Reshaping a nanobody against CutA

A tryptophan, the bulkiest of the amino acids, sits on a strand at the site explored here. The target is the divalent-cation tolerance protein CutA from Myxococcia, and the binder is a nanobody. All structures and binding outcomes are computed by a model rather than measured.

Target sequence: MSHRVVLCTCPPDVAEGIARQVVEGRIAACVNIVPAVQSVYRWEGKMCADAESLLIIKTTSSRVSELTERLLEIHPYDVPEVIALPIESDVGNARYLQWLTAESEG

Starting nanobody: QVQLVESGGGLVQAGGSLRLSCAASGSISSSFTMGWYRQAPGKQREVVATSTGKGFTTYADSVKGRFTISRDNDKNTVDLQMNNLKPEDTADYYCRAWYYVFRSPLYDYWGQGTQVTVSS

This is the structural model for those sequences.
């Protein structure tokens, strides 16, 4: 079973709502909320800096498409950051990864 | 250019109900997220409920099952039905409408607030 970390940024005051929705829906096993990050980027030719929250979402590879669609449905941005990183196979805490799989099955 | 006006606040006994309404004057598209926030004396403002233009709603844990947010895009209103009120719900309640392009807040509007007092 392959596992993924999905990173998603959002305004701080909706972070808990989004996190709870995806965990309650069993599309993800766990969300860590980093309450304050500074996002620096260029948009329409201007340098921008915004305070955001970062969601670190753990799920299985099979759920990433559904998770992405759900995040797009509920996120207040028109183009939210939703990116997936692989979790390395066969390393780490096997009992935690088994729990992660079990809680990501809806 | 958009003004949000709250109404429906007041004094109510614990266990009672109130319905707050927020009307927007000016152009609010269905792409806006609208919501209700509250601030009790000496506390920070907190989100109570939100509704996206697509109808997805979120609620603070403290109000789930008791409060219901609803919106009418034709009338540019968002209402908060508050049932089984508790003294802890005593606060100023604020309406907010906001719209982000990419991740920048292009529009972010707040109402002046309406007071809700729940007596024990």
């Amino acid at each position: 079973m392959s596992h993924r970390v999905v990173l998603c940024t959002c305004p701080p005051d909706v972070a808990e709502g989004i996190a709870r929705q995806v965990v309650e829906g069993r599309i993800a096993a766990c969300v860590n909320i980093v309450p304050a990050v500074q996002s620096v980027y260029r948009w329409e030719g201007k340098m921008c800096a915004d305070a955001e929250s970062l969601l670190i979402i753990k799920t299985t590879s099979s759920r990433v498409s559904e998770l992405t669609e759900r995040l797009l449905e509920i996120h207040p941005y028109d183009v939210p950051e939703v990116i997936a990183l692989p979790i390395e196979s066969d390393v780490g805490n096997a009992r935690y990864l088994q729990w992660l799989t079990a809680e990501s099955e809806g | 250019q958009v003004q949000l006006v709250e109404s429906g606040g007041g004094l109510v006994q614990a266990g009672g109900s109130l319905r707050l309404s927020c009307a927007a004057s000016g152009s609010i598209s269905s792409s806006f997220t609208m919501g209700w926030y509250r601030q009790a004396p000496g506390k920070q403002r907190e989100v109570v409920a939100t509704s996206t233009g697509k109808g997805f709603t979120t609620y603070a844990d403290s109000v789930k099952g008791r409060f219901t947010i609803s919106r009418d895009n034709d009338k540019n209103t968002v209402d908060l039905q508050m049932n089984n009120l508790k003294p802890e719900d005593t606060a100023d309640y604020y309406c907010r409408a906001w719209y982000y392009v990419f991740r920048s807040p292009l529009y972010d509007y707040w109402g002046q607030g309406t007071q809700v007092t729940v007596s024990s």

Numbering runs sequentially along each chain, not by an antibody scheme. Edits always refer to the binder, and each mutant is built on and compared with the best design so far. The starting design has no dependable predicted placement on CutA.

Does binding survive T to L at position 33, K to F at 54, Y to I at 100 and V to F at 101? None of the old residues has known contacts.

Result: Predicted binding weakens. These greasier side chains yield no reliable pose, so contacts cannot explain the drop.

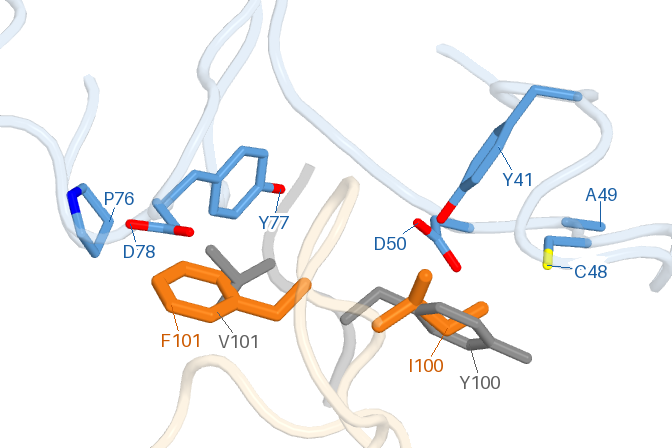
Edits at 100 and 101 near target Y41 and Y77, with the old binder laid onto the new pose (old side chains gray, new orange, target blue). In every panel, a dashed line is a polar contact in that particular model; the discussion ignores those that don't recur across predictions.

Is it bad news to change F to Y at position 56, T to L at 58 and R to K at 103? Again, there are no established contacts to lose.

Result: It is neutral news, with predicted binding about the same. The pose stays uncertain, and the starting design remains the base.

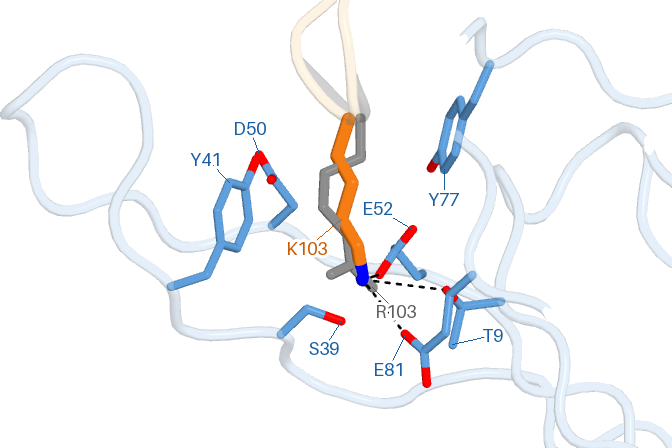
R to K at position 103, with target Y41, E52 and E81.

What is the impact of T to P at position 57, T to L at 58 and S to V at 104? All three old residues are small and polar, with no known partners.

Result: Predicted binding rises sharply, making this the best design so far. A pose emerges, with binder L58 against target G17, I18 and Q21 on a helix, and binder V104 against the strand aromatics Y41 and W43. Both plausibly bury nonpolar surface, while P57, without a steady contact, may stiffen CDR2. Leucine was also in the previous mutant, so it probably needs help.

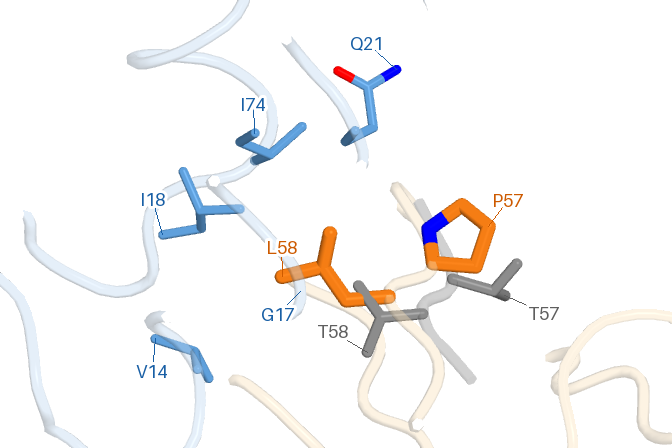
T to P at position 57 and T to L at 58, with target G17, I18 and Q21.

Would you expect F to I at position 56, L to R at 58 and Y to D at 59 to loosen the hold? Binder F56 rests on target Q21, R70, E73 and I74, L58 covers the helix patch, and Y59 grazes target G17.

Result: Yes, the predicted hold loosens greatly, and the pose is lost. A charged arginine probably suits the patch around target I18 poorly, though the other edits may contribute.

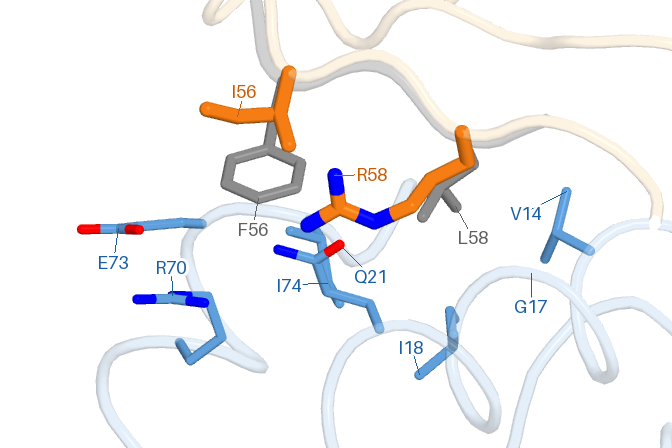
F to I at position 56 and L to R at 58, with target I18, Q21 and I74.

Is there any benefit from F to Y at position 56 and F to L at 102? Binder F56 lies against the target helices. In CDR3, F102 touches target Y41, W43 and V79, and its backbone hydrogen-bonds to D78 and V79.

Result: Yes, a predicted benefit, and both edits are kept. Binder Y56 retains target R70, E73 and I74, while L102 retains only W43 and V79. Since both touch less, the gain may lie elsewhere: binder T33 and W98 now reach target P76, T33 with a hydrogen bond to its backbone.

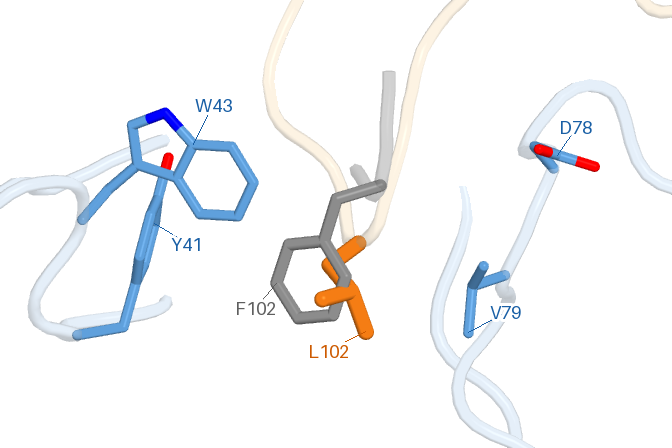
F to L at position 102, with target Y41, W43 and V79.

With T to F at position 52, K to V at 54, W to F at 98 and L to E at 102, is the complex more or less stable? Binder T52 and K54 hydrogen-bond to the backbone of target E73 and L72, respectively. Binder W98 touches target P76, and L102 touches W43 and V79.

Result: Far less stable in the model, with no clear pose. Removing two polar side chains and placing an acid on nonpolar surface near target D78 could each be costly.

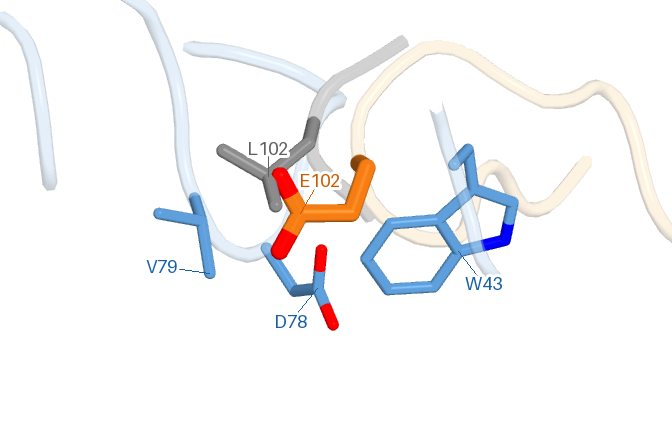
L to E at position 102, with target W43, D78 and V79.

Does binding survive Y to H at position 56, W to I at 98, R to F at 103 and V to W at 104? Binder Y56 lies along target R70, E73 and I74, W98 on P76, and V104 on Y41 and W43. Binder R103 forms salt bridges with target E52 and E81.

Result: No, predicted binding falls steeply. Binder H56 only skims the target, I98 loses contact, and W104 trades target Y41 for D50. Binder F103 still meets target Y41 and Y77 but cannot pair with the acids, a likely part of the loss.

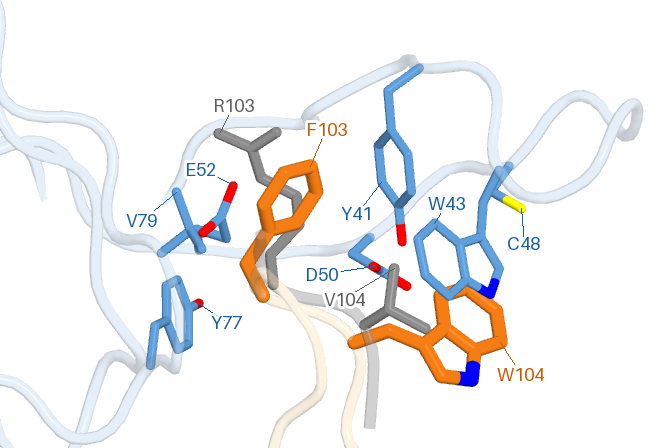
R to F at position 103 and V to W at 104, with target Y41, W43 and E52.

Are W to F at position 98 and L to F at 102 bad news? The old residues touch target P76, and target W43 and V79, respectively.

Result: No, predicted binding is about level, and neither edit is kept. Binder F98 still meets target P76, and F102 regains target Y41 and its backbone bonds. Lost hydrogen bonds from binder T33 and Y99 may offset that.

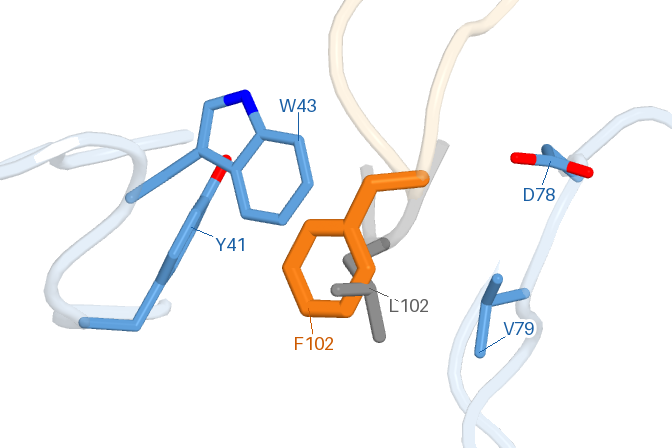
L to F at position 102, with target Y41, W43 and D78.

What happens with L to Q at position 58, V to G at 101 and R to G at 103? Binder L58 covers the helix patch, V101 touches target V79, and R103 bridges to target E52 and E81.

Result: Predicted binding drops heavily, and no firm pose remains. Two glycines remove side-chain contacts and probably make CDR3 floppier, while glutamine makes a nonpolar contact polar.

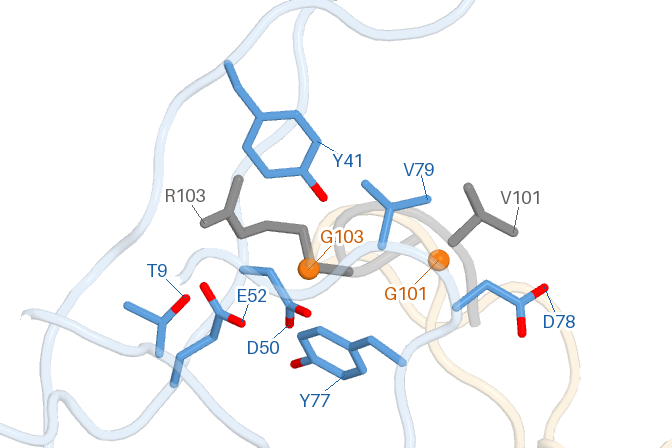
V to G at position 101 and R to G at 103, with target E52, Y77 and V79.

Would K to N at position 54, Y to K at 56, Y to K at 100 and R to W at 103 loosen the hold? Binder K54 and Y56 meet the helix carrying target E73, Y100 rests on target Y77, and R103 pairs with the acids.

Result: Yes, the modelled hold is much looser and the placement uncertain. The new lysines apparently cannot make up for two tyrosine rings and the salt bridges.

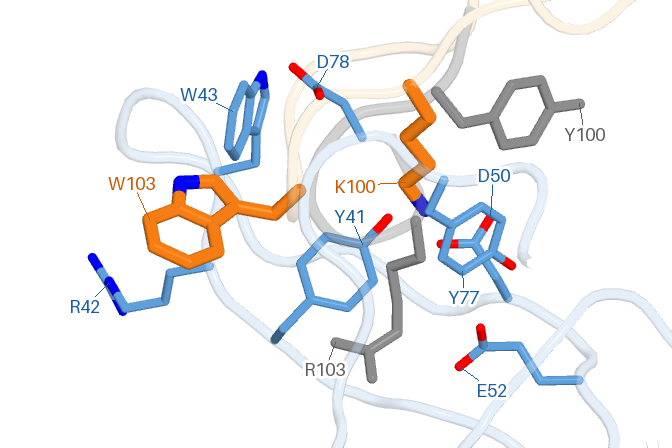
Y to K at position 100 and R to W at 103, with target Y41, E52 and Y77, the mutant laid onto the earlier pose.

Any benefit from T to H at position 52, L to K at 102 and V to I at 104? Binder T52 bonds to the target E73 backbone, while L102 and V104 flank target W43.

Result: None, the set is a large predicted liability and the pose dissolves. Histidine may crowd the helix, and lysine brings charge to a nonpolar spot. The mild isoleucine edit cannot be judged separately.

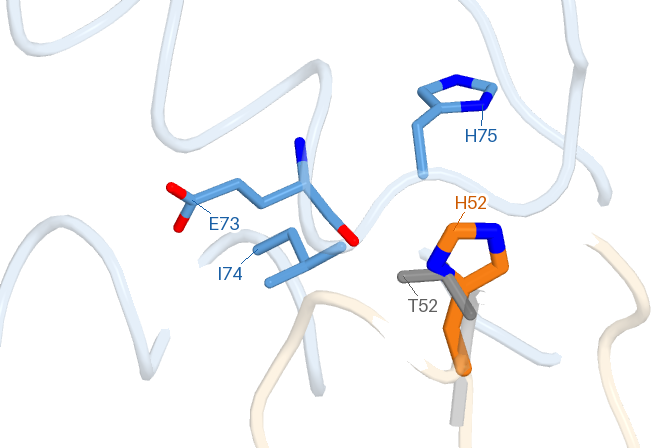
T to H at position 52, with target E73, I74 and H75.

Is the complex more or less stable with K to R at position 54, L to T at 58 and V to P at 104? Binder K54 bonds to the target L72 backbone, L58 sits on target I18, and V104 on Y41 and W43.

Result: Much less stable by prediction, with no trustworthy pose. Threonine offers less nonpolar surface than leucine, and proline may distort CDR3.

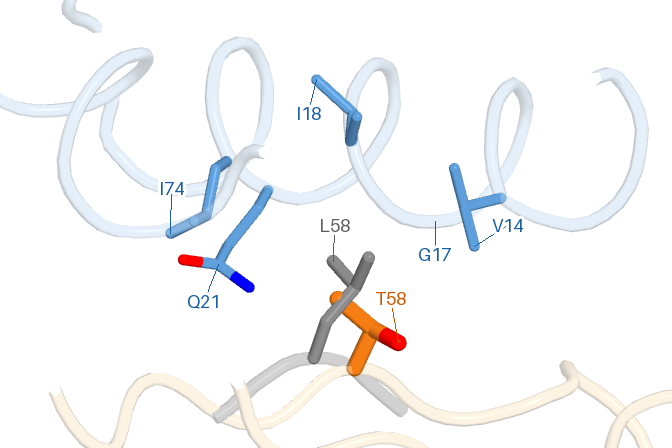
L to T at position 58, with target G17, I18 and Q21.

Does binding survive T to V at position 52, Y to V at 56, Y to F at 59 and L to I at 106? Binder T52 and Y56 engage target E73 and I74, Y59 has no steady partner, and L106 brushes target W43.

Result: No, predicted binding weakens greatly. Binder V52 and V56 make only glancing contact, while F59 and I106 change little. Valine matches threonine's shape but lacks its hydroxyl, so the lost bond to target E73 is a plausible cause, alongside the missing ring at 56.

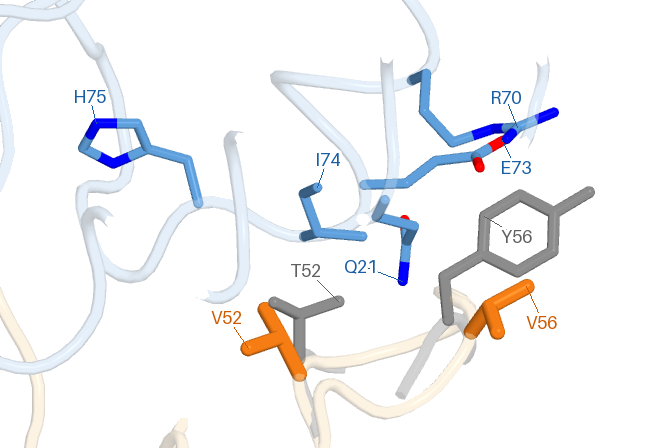
T to V at position 52 and Y to V at 56, with target R70, E73 and I74.

Is it bad news to change Y to L at position 99, L to F at 102, R to K at 103 and P to L at 105? Binder Y99 hydrogen-bonds to target D78, L102 touches target W43 and V79, R103 bridges to E52 and E81, and P105 has no steady contact.

Result: No, good news: predicted binding rises, and all four edits are kept. Binder F102 recovers target Y41 and the backbone bonds, K103 keeps the E52 salt bridge, and binder Y100 gains target P11 and P76. Neither new leucine holds a contact. An earlier F102 mutant only drew level, so the combination may seat CDR3 better.

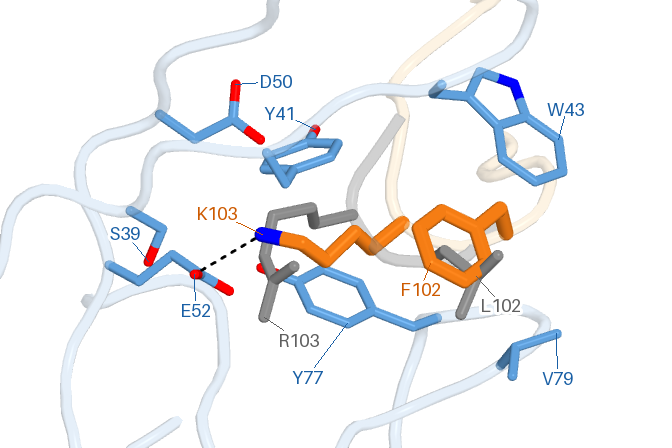
L to F at position 102 and R to K at 103, with target Y41, W43 and E52.

What is the impact of T to L at position 33, L to T at 58, F to G at 102 and K to R at 103? Binder T33 touches target P76, L58 the helix patch, F102 target Y41, W43 and V79, and K103 target E52.

Result: Predicted binding plunges, and the pose is lost. Arginine was tolerated at 103 before, so stripping nonpolar bulk from 58 and 102 is the likelier cause.

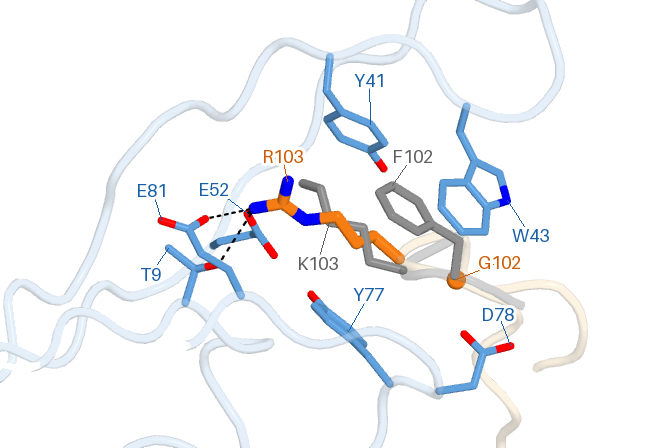
F to G at position 102 and K to R at 103, with target Y41, W43 and E52.

Would S to L at position 31, Y to F at 56 and P to T at 57 loosen the hold? Binder S31 has no steady contact, and Y56 and P57 now only graze the target near Q21.

Result: Yes, the predicted hold loosens. Binder L31 finds no steady partner, F56 meets target E73 and I74, and T57 bonds through its backbone to target Q21. However, binder T52 loses its bond to target E73, perhaps because CDR2 shifts without the proline.

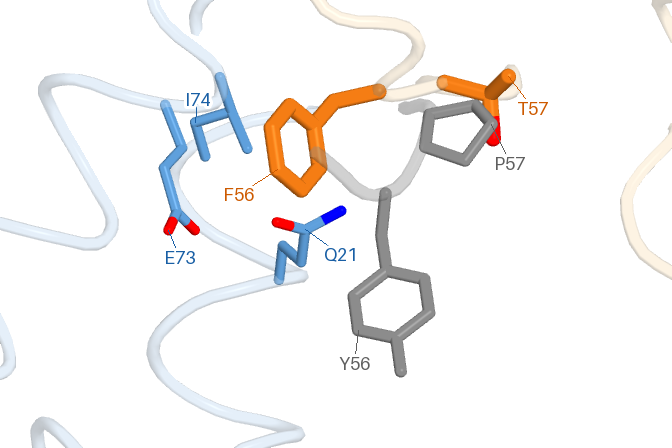
Y to F at position 56 and P to T at 57, with target Q21, E73 and I74.

The best design overall carries Y56, P57, L58, L99, K103, V104 and L105 as its differences from the start. Its predicted binding is far better than the starting design's, with moderate confidence in the interface.

Final nanobody: QVQLVESGGGLVQAGGSLRLSCAASGSISSSFTMGWYRQAPGKQREVVATSTGKGYPLYADSVKGRFTISRDNDKNTVDLQMNNLKPEDTADYYCRAWLYVFKVLLYDYWGQGTQVTVSS

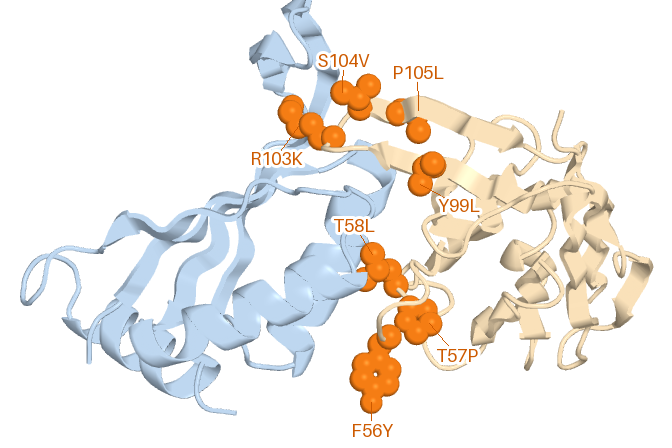
The final complex, with target pale blue, binder pale orange and changed side chains as orange spheres.

What does this target want from a binder? The predictions favor nonpolar cover on two patches: binder L58 on target G17, I18, Q21 and I74, and binder F102 and V104 on target Y41 and W43, with leucine also workable at 102. They favor a positive side chain at 103 facing target E52, tyrosine at 100 against target P76 and Y77, a small hydroxyl at 52 for the target E73 backbone, and a large aromatic at 56 beside P57. Untested binder residues add salt bridges: R96 to target D13, D61 to R20 and K64 to E24.

The predictions disfavor polar or charged residues at 58, charge or glycine at 102, an uncharged 103, and replacing T52. Because every mutant combines edits, these preferences are inferences rather than isolated effects.